The nanobody covered a mostly helical surface near the C-terminal end of its target, a DUF2493 domain-containing protein, along with the tail of that chain. All structures and outcomes described here were computed and may not match real binding.

Target: MHKVFISGSMRIKNINHDVLRRIDNIIDSEFQVLVGDADGVDASIQSYLVTKGAKSVLVYCTGSQPRNNVGGWDTNNVQTNHSPGTRAYFTAKDLVMADDCDYGLMIWDAKSTGTLSNAIELLKRKKSSLVFVNKEKLFIKVKTVIDLESLVSYMSESALSKADKKIGLHLSIEKFKNEQSSLF

Starting nanobody: QVQLQESGGGLVMTGGSLRLSCAVSGRNISRYAIAWFRQAPGKEREFVSGMFWATGTTYSADSVKDRFTISRDKTKNTVYLQMNSLKPEDTAVYYCAAVRAGQLTGGFTEESLPYWGQGTQVTVSS

The predicted pose of the binder on its target:
Amino acid sequence: MHKVFISGSMRIKNINHDVLRRIDNIIDSEFQVLVGDADGVDASIQSYLVTKGAKSVLVYCTGSQPRNNVGGWDTNNVQTNHSPGTRAYFTAKDLVMADDCDYGLMIWDAKSTGTLSNAIELLKRKKSSLVFVNKEKLFIKVKTVIDLESLVSYMSESALSKADKKIGLHLSIEKFKNEQSSLF
Amino acid sequence: QVQLQESGGGLVMTGGSLRLSCAVSGRNISRYAIAWFRQAPGKEREFVSGMFWATGTTYSADSVKDRFTISRDKTKNTVYLQMNSLKPEDTAVYYCAAVRAGQLTGGFTEESLPYWGQGTQVTVSS
Repeated sequence: MHKVFISGSMRIKNINHDVLRRIDNIIDSEFQVLVGDADGVDASIQSYLVTKGAKSVLVYCTGSQPRNNVGGWDTNNVQTNHSPGTRAYFTAKDLVMADDCDYGLMIWDAKSTGTLSNAIELLKRKKSSLVFVNKEKLFIKVKTVIDLESLVSYMSESALSKADKKIGLHLSIEKFKNEQSSLF
Repeated sequence: QVQLQESGGGLVMTGGSLRLSCAVSGRNISRYAIAWFRQAPGKEREFVSGMFWATGTTYSADSVKDRFTISRDKTKNTVYLQMNSLKPEDTAVYYCAAVRAGQLTGGFTEESLPYWGQGTQVTVSS
């Protein structure tokens, strides 16, 4: 059974119809949905899954209780040594989701470094993700460093600079470039 | 969607240096990869060096990576190829080419880049 890691940028309030169609296809294919417990996009994804009667859903949270589990699905309670309330504490579950999934579906505002990190973590694990660039209303499939270059080409210069500082974007690209040199 | 115009070719002695320019015009230039190719007489076009506009990440053929450097000037919308330690085998028509970044499948090949300039001749004499 295939497992799909679905996540998105915190500030996206309404999920685009094209993304909902992809979620419908995931449900109809009987794939398992791996989803976070956060407010915002995670909660919106969970609510949509309820309206569709989805049963194969696993909600990831850090600690013993999810912040949101609107469908009453099974949980994966991720343990971490990071202090509660830190970024590292809340992102610990994202890394476990990246390990557990077969594919990613990301809803991205072309700014969020958290959502971009998820796509990069899947690429490190040689897993594909499908990233919806919300402002452009289009999907970018990210399987190689070339695809990552295409994805980040939608970012502003300031968003690129922030990503470089916060998550080492340029360093990651150089590492992938050296690993994938046969593509050139 | 983009137009490319090469300049800066000419005659140069072995061991010399030359800088080629590719003026890029059009929409959404930052979403493109830009590459230099070359074609020597009687040979197929071959990849020389390329870069992704947004990130500045560069890629070069092994035969030139120690001698040629690709770069860009964002204010002039221009891509450069700095060629050092030139050899007679570098003699060719040099072309600037472009593709949308996500459409670069299979690497930098003539078939993967739909937009081309007219070329500029580089001749390296002994």

Numbering runs sequentially along each chain and follows no antibody scheme. The binder's CDR2 lay against target Ile146, Glu149, Ser153, Ile173, Lys177 and Phe184, while CDR3 reached Ile146, Ser150 and Phe184. Binder Arg31 and Lys74 formed salt bridges with target Glu136 and Glu157, respectively. Each variant was built on and compared with the reference, the best design up to that point.

The first swap modeled was R31H in CDR1, and it appeared to impair binding. Arg31 had paired with target Glu136 and rested against Tyr154, whereas histidine only grazed Ser153. Shorter and mostly uncharged, it probably could not replace the salt bridge. The starting design remained the reference.

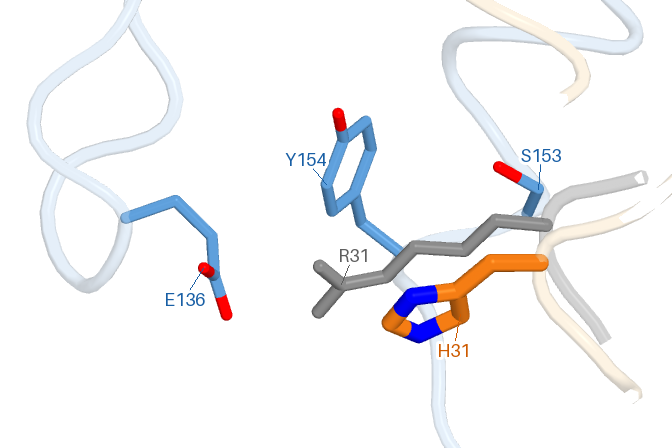
R31H beside target Glu136, Ser153 and Tyr154, with the old side chain gray, the new one orange and target residues blue. Dashes in these pictures mark polar contacts in a single prediction; the text goes by what most predictions agree on, which may be fewer bonds.

The L104P and F108G variant, altered in CDR3, roughly kept its predicted affinity. Leu104 had touched target Ile146 and Phe108 had touched Phe184; proline merely brushed Phe139, and glycine made no lasting contact. The binder shifted, moving its Ala101 from target Ser150 to Ile146 and hydrogen bonding through Arg100 and Thr105 to target Tyr154 and Phe139. These gains may have offset the losses. Neither swap was kept.

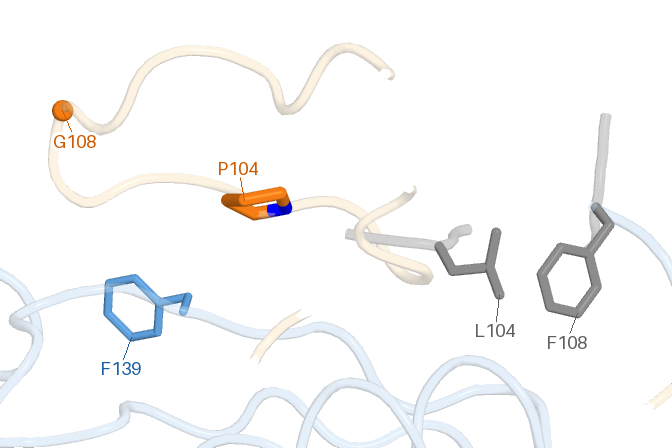
L104P and F108G with target Phe139, the old binder overlaid on the new pose.

With F52Y and Y59F in CDR2 and A101P in CDR3, predicted affinity fell sharply. The original residues had met target Ile146 and Glu149, Lys177 and Phe184, and Ser150, respectively. Their replacements lay elsewhere on the target, around Arg67, Pro84, Tyr89 and Phe90, and binder Thr55 lost its hydrogen bond to target Glu149. No single swap could be blamed, and all were dropped.

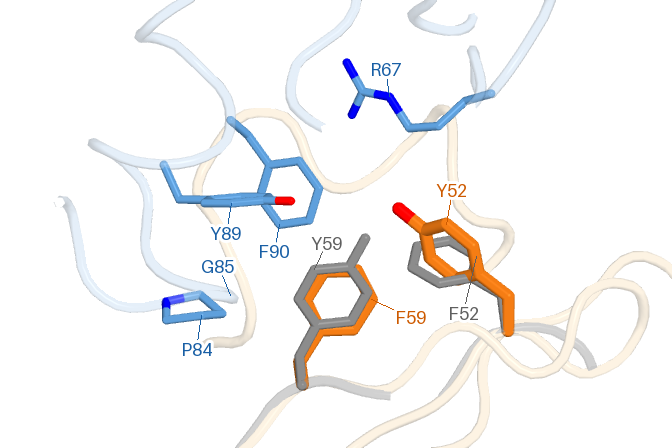
Y59F and F52Y with target Arg67, Pro84, Tyr89 and Phe90, the old binder overlaid on the new pose.

With R31S and Y59T, modeled binding went far down, and the pair was discarded. The binder could no longer be placed reliably. Both small replacements probably lacked the reach of the originals, Arg31 toward target Glu136 and Tyr59 toward Lys177 and Phe184.

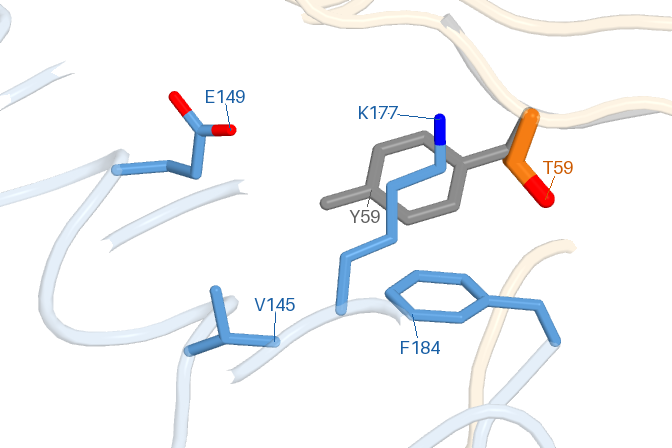
Y59T near target Glu149, Lys177 and Phe184, the variant overlaid on the earlier pose.

G102H in CDR3 appeared to leave modeled binding about the same. Histidine preserved glycine's backbone hydrogen bond to target Ser150 and added a hydrogen bond to Tyr154. The extra bond brought no clear benefit, so the reference stood.

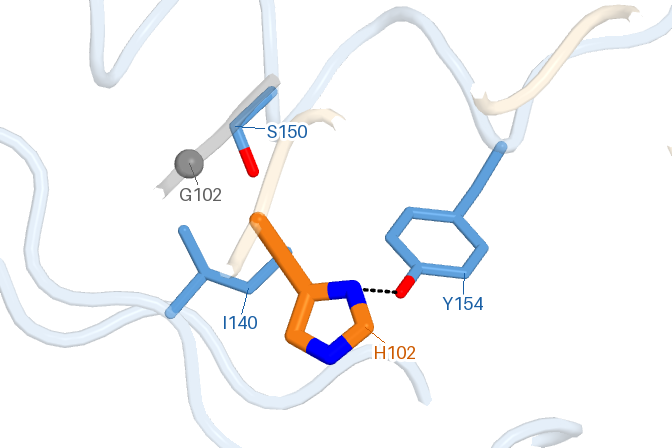
G102H with target Ile140, Ser150 and Tyr154.

The G102Q variant also kept its predicted affinity and was set aside. Glutamine made the same bonds to target Ser150 and Tyr154. Such polar contacts may only repay the cost of displacing water.

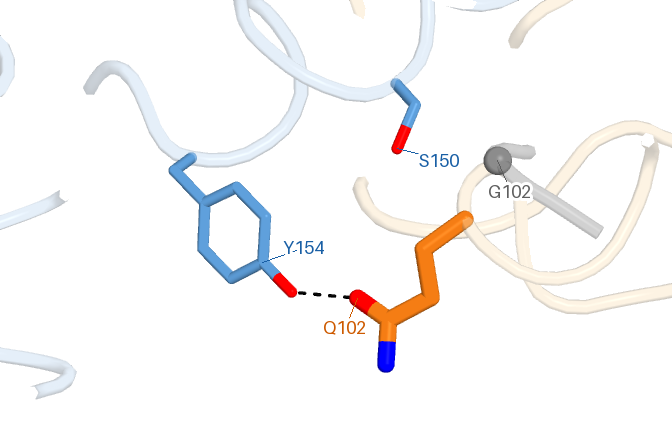
G102Q with target Ser150 and Tyr154.

With T55D in CDR2, computed affinity fell steeply, and the swap was rejected. Threonine had hydrogen bonded to target Glu149; aspartate ended up skimming Ser64 in a different pose. Trading a hydrogen bond donor for a negative charge beside a glutamate probably caused repulsion.

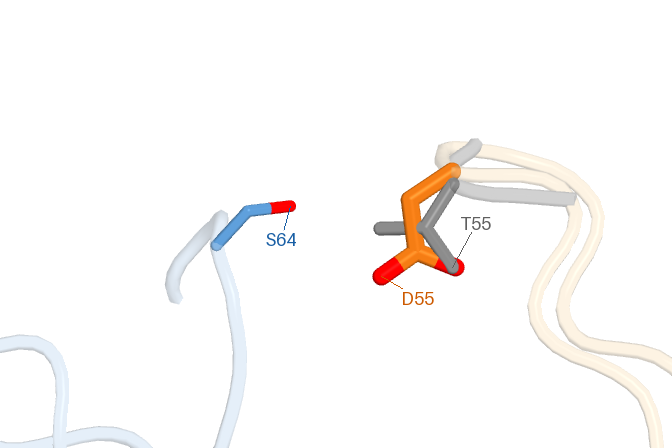
T55D with target Ser64, the old binder overlaid on the new pose.

Predicted binding with F52V went down a long way. Phenylalanine had spanned target Ile146 and Glu149, but valine reached only Glu149. The smaller side chain likely left a hydrophobic gap over Ile146, and Phe52 stayed.

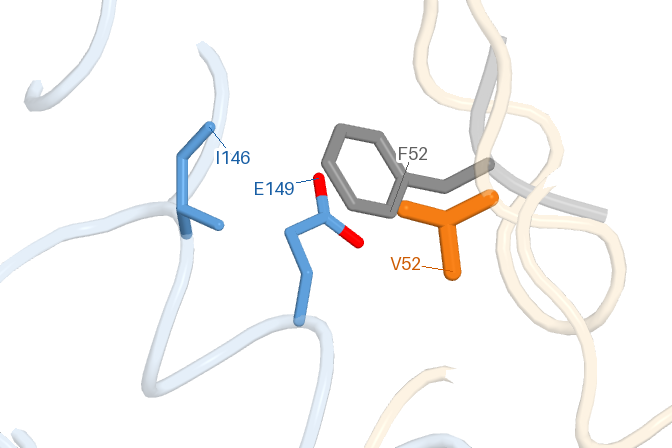
F52V with target Ile146 and Glu149.

Y59V, G107M and F108E were modeled together and appeared to impair binding severely. Val59 retained target Lys177 but traded Phe184 for Leu183, Met107 left the edge of Leu183 for Arg21 and Arg22, and Glu108 lost the Phe184 contact. As the binder shifted, its Phe47 and Phe52 met target Phe184, but its Thr57 and Leu104 lost target Ile173 and Ile146. Removing two aromatic rings may have unseated it, and nothing was carried forward.

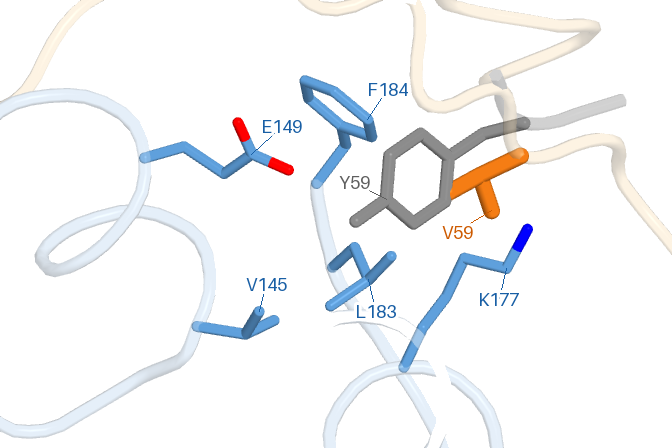
Y59V with target Lys177, Leu183 and Phe184.

The F52G and Y59E variant lost much of its predicted affinity and was dropped. No trustworthy pose emerged. It lacked the rings that had covered target Ile146 and Phe184, and the new glutamate may also have been repelled by target Glu149.

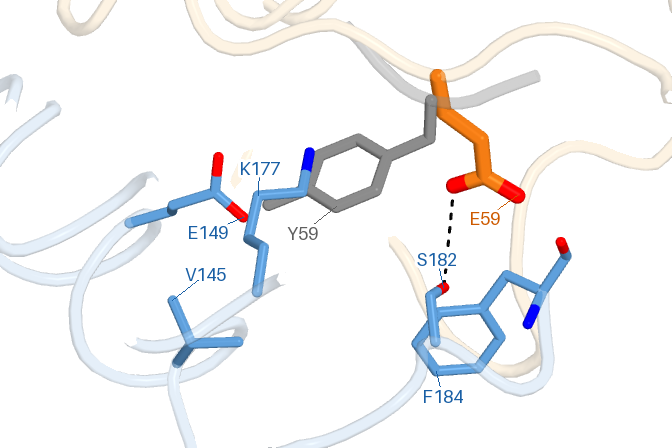
Y59E near target Glu149, Lys177 and Phe184.

With L113F and P114A in CDR3, predicted affinity rose, and this variant became the reference. Neither position held a stable contact with the target before or after, so the contacts did not explain the gain. A change in the loop's shape or flexibility was one possibility.

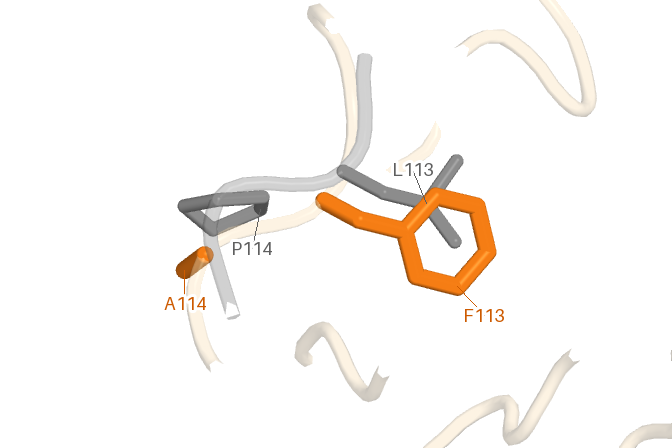
L113F and P114A, with no target residue close enough to draw.

With S30N in CDR1, modeled binding stayed put, and the swap was not adopted. Serine and asparagine both only grazed target Ser153, probably too lightly for the difference to matter.

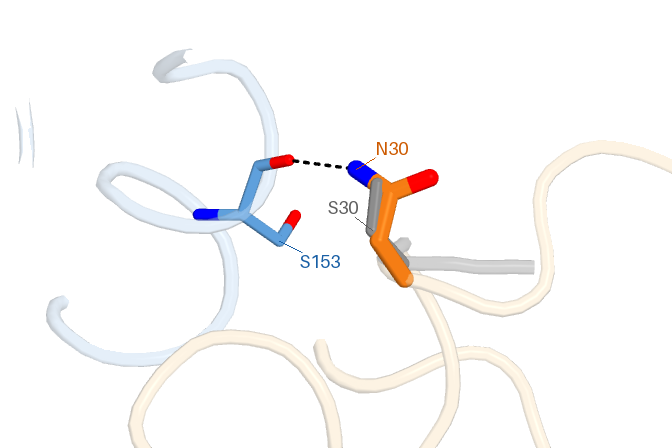
S30N with target Ser153.

Modeled next were I29L in CDR1 with G102K and T109Y in CDR3, and they appeared to enhance binding. Positions 29 and 109 had no persistent target contact in either form, and Lys102 kept the backbone bond to target Ser150. Binder Thr55 newly settled against target His170, suggesting a subtle adjustment in fit. No one swap could be credited, and all three entered the reference.

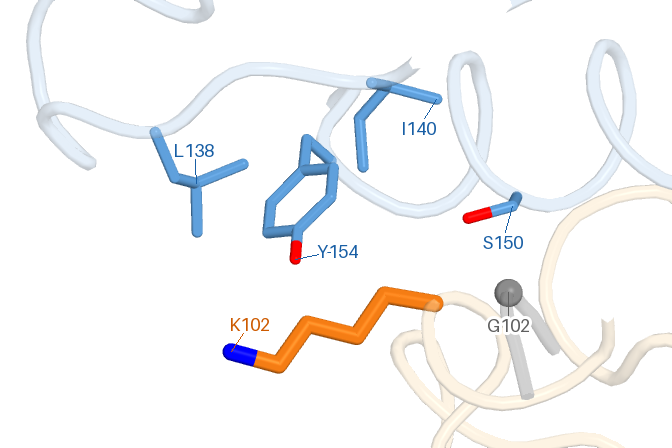
G102K with target Leu138, Ile140, Ser150 and Tyr154.

The A54F and Y59E variant in CDR2 lost predicted affinity heavily and was discarded. It had no dependable pose. Ala54 had sat against target Ser153, where phenylalanine may have been too bulky. Tyr59 by now touched target Ile146, Glu149, Lys177 and Phe184 and hydrogen bonded to Glu149, a role poorly suited to glutamate.

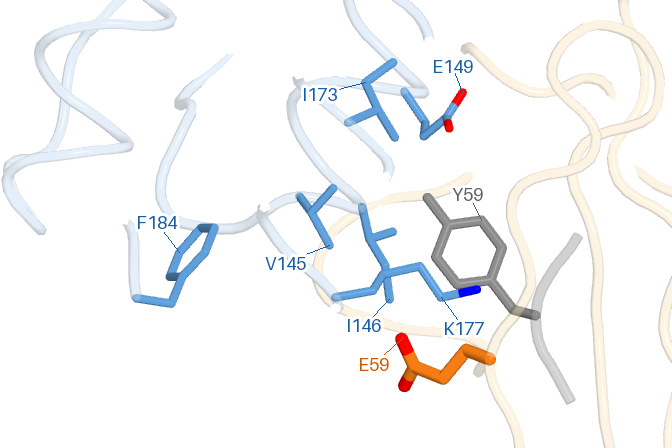
Y59E near target Ile146, Glu149, Lys177 and Phe184.

With Y59P, G106L and F108N, computed affinity fell drastically, and the reference was unchanged. Again no placement was convincing. Proline removed Tyr59's ring and hydroxyl, leucine added bulk where Gly106 had skirted target Ile146, Asp147 and Leu183, and polar asparagine replaced a ring now resting on Ile146. Any of these could have contributed.

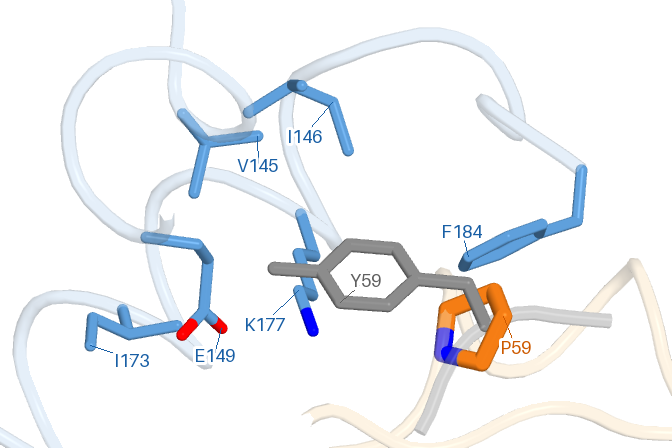
Y59P near target Ile146, Glu149, Lys177 and Phe184.

Predicted binding with F108L went up, making this variant the reference. Leucine retained the contact with target Ile146 and added a hydrogen bond between its backbone and that of Leu183. Binder Gly106 gained backbone hydrogen bonds to target Thr144 and Asp147, and binder Tyr109 bonded to the backbone of target Ser182. A smaller but still hydrophobic side chain plausibly let CDR3 sit closer.

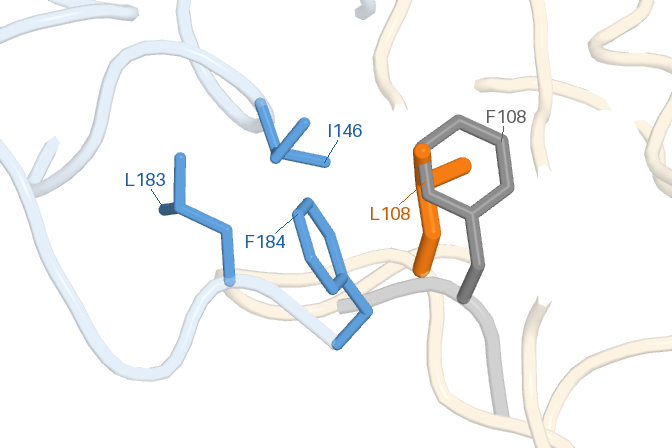
F108L with target Ile146, Leu183 and Phe184.

S30N and S112D together appeared to leave modeled binding essentially unaffected and were not kept. Asn30 brushed target Ser153 as serine had, and CDR3 position 112 stayed clear of the target with either residue.

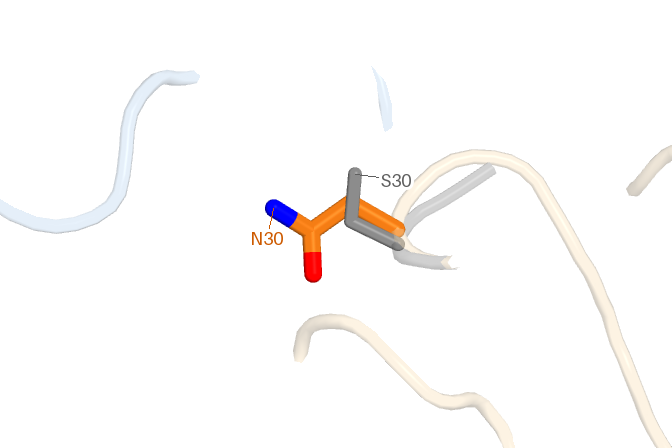
S30N, with no target residue close enough to draw.

The best design was therefore the F108L variant, which also carried I29L, G102K, T109Y, L113F and P114A. It was predicted to bind far better than the start, with a confidently modeled interface.

Final nanobody: QVQLQESGGGLVMTGGSLRLSCAVSGRNLSRYAIAWFRQAPGKEREFVSGMFWATGTTYSADSVKDRFTISRDKTKNTVYLQMNSLKPEDTAVYYCAAVRAKQLTGGLYEESFAYWGQGTQVTVSS

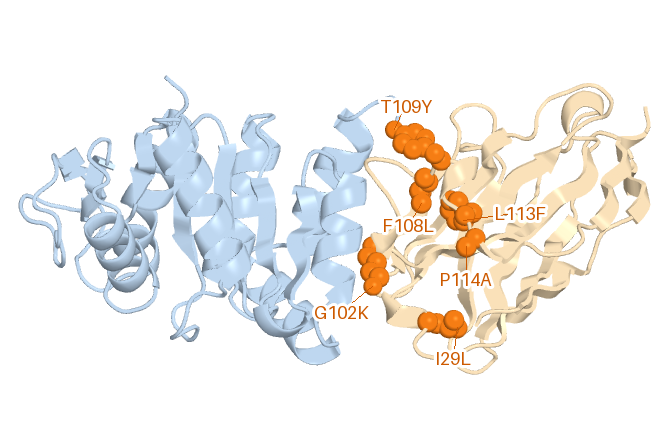
The final complex, target pale blue and binder pale orange, with side chains that differ from the start as orange spheres.

The predictions favored an intact CDR2 around target Ile146 and Glu149: a large hydrophobic ring at binder position 52, threonines at 55 and 57 to hydrogen bond with Glu149, and tyrosine at 59 reaching across to Lys177 and Phe184. Every variant that replaced Tyr59 fared far worse, although it was never swapped alone. At the edge, a long positive side chain at binder position 31 suited target Glu136, and the untested binder Lys74 paired similarly with Glu157.

CDR3 allowed more freedom. The predictions preferred leucine to phenylalanine at 108, against target Ile146, with binder Gly106 and Tyr109 hydrogen bonding nearby, while position 102 accepted several polar side chains. They argued against shrinking Phe52, shortening and neutralizing Arg31, or placing an acidic side chain next to target Glu149.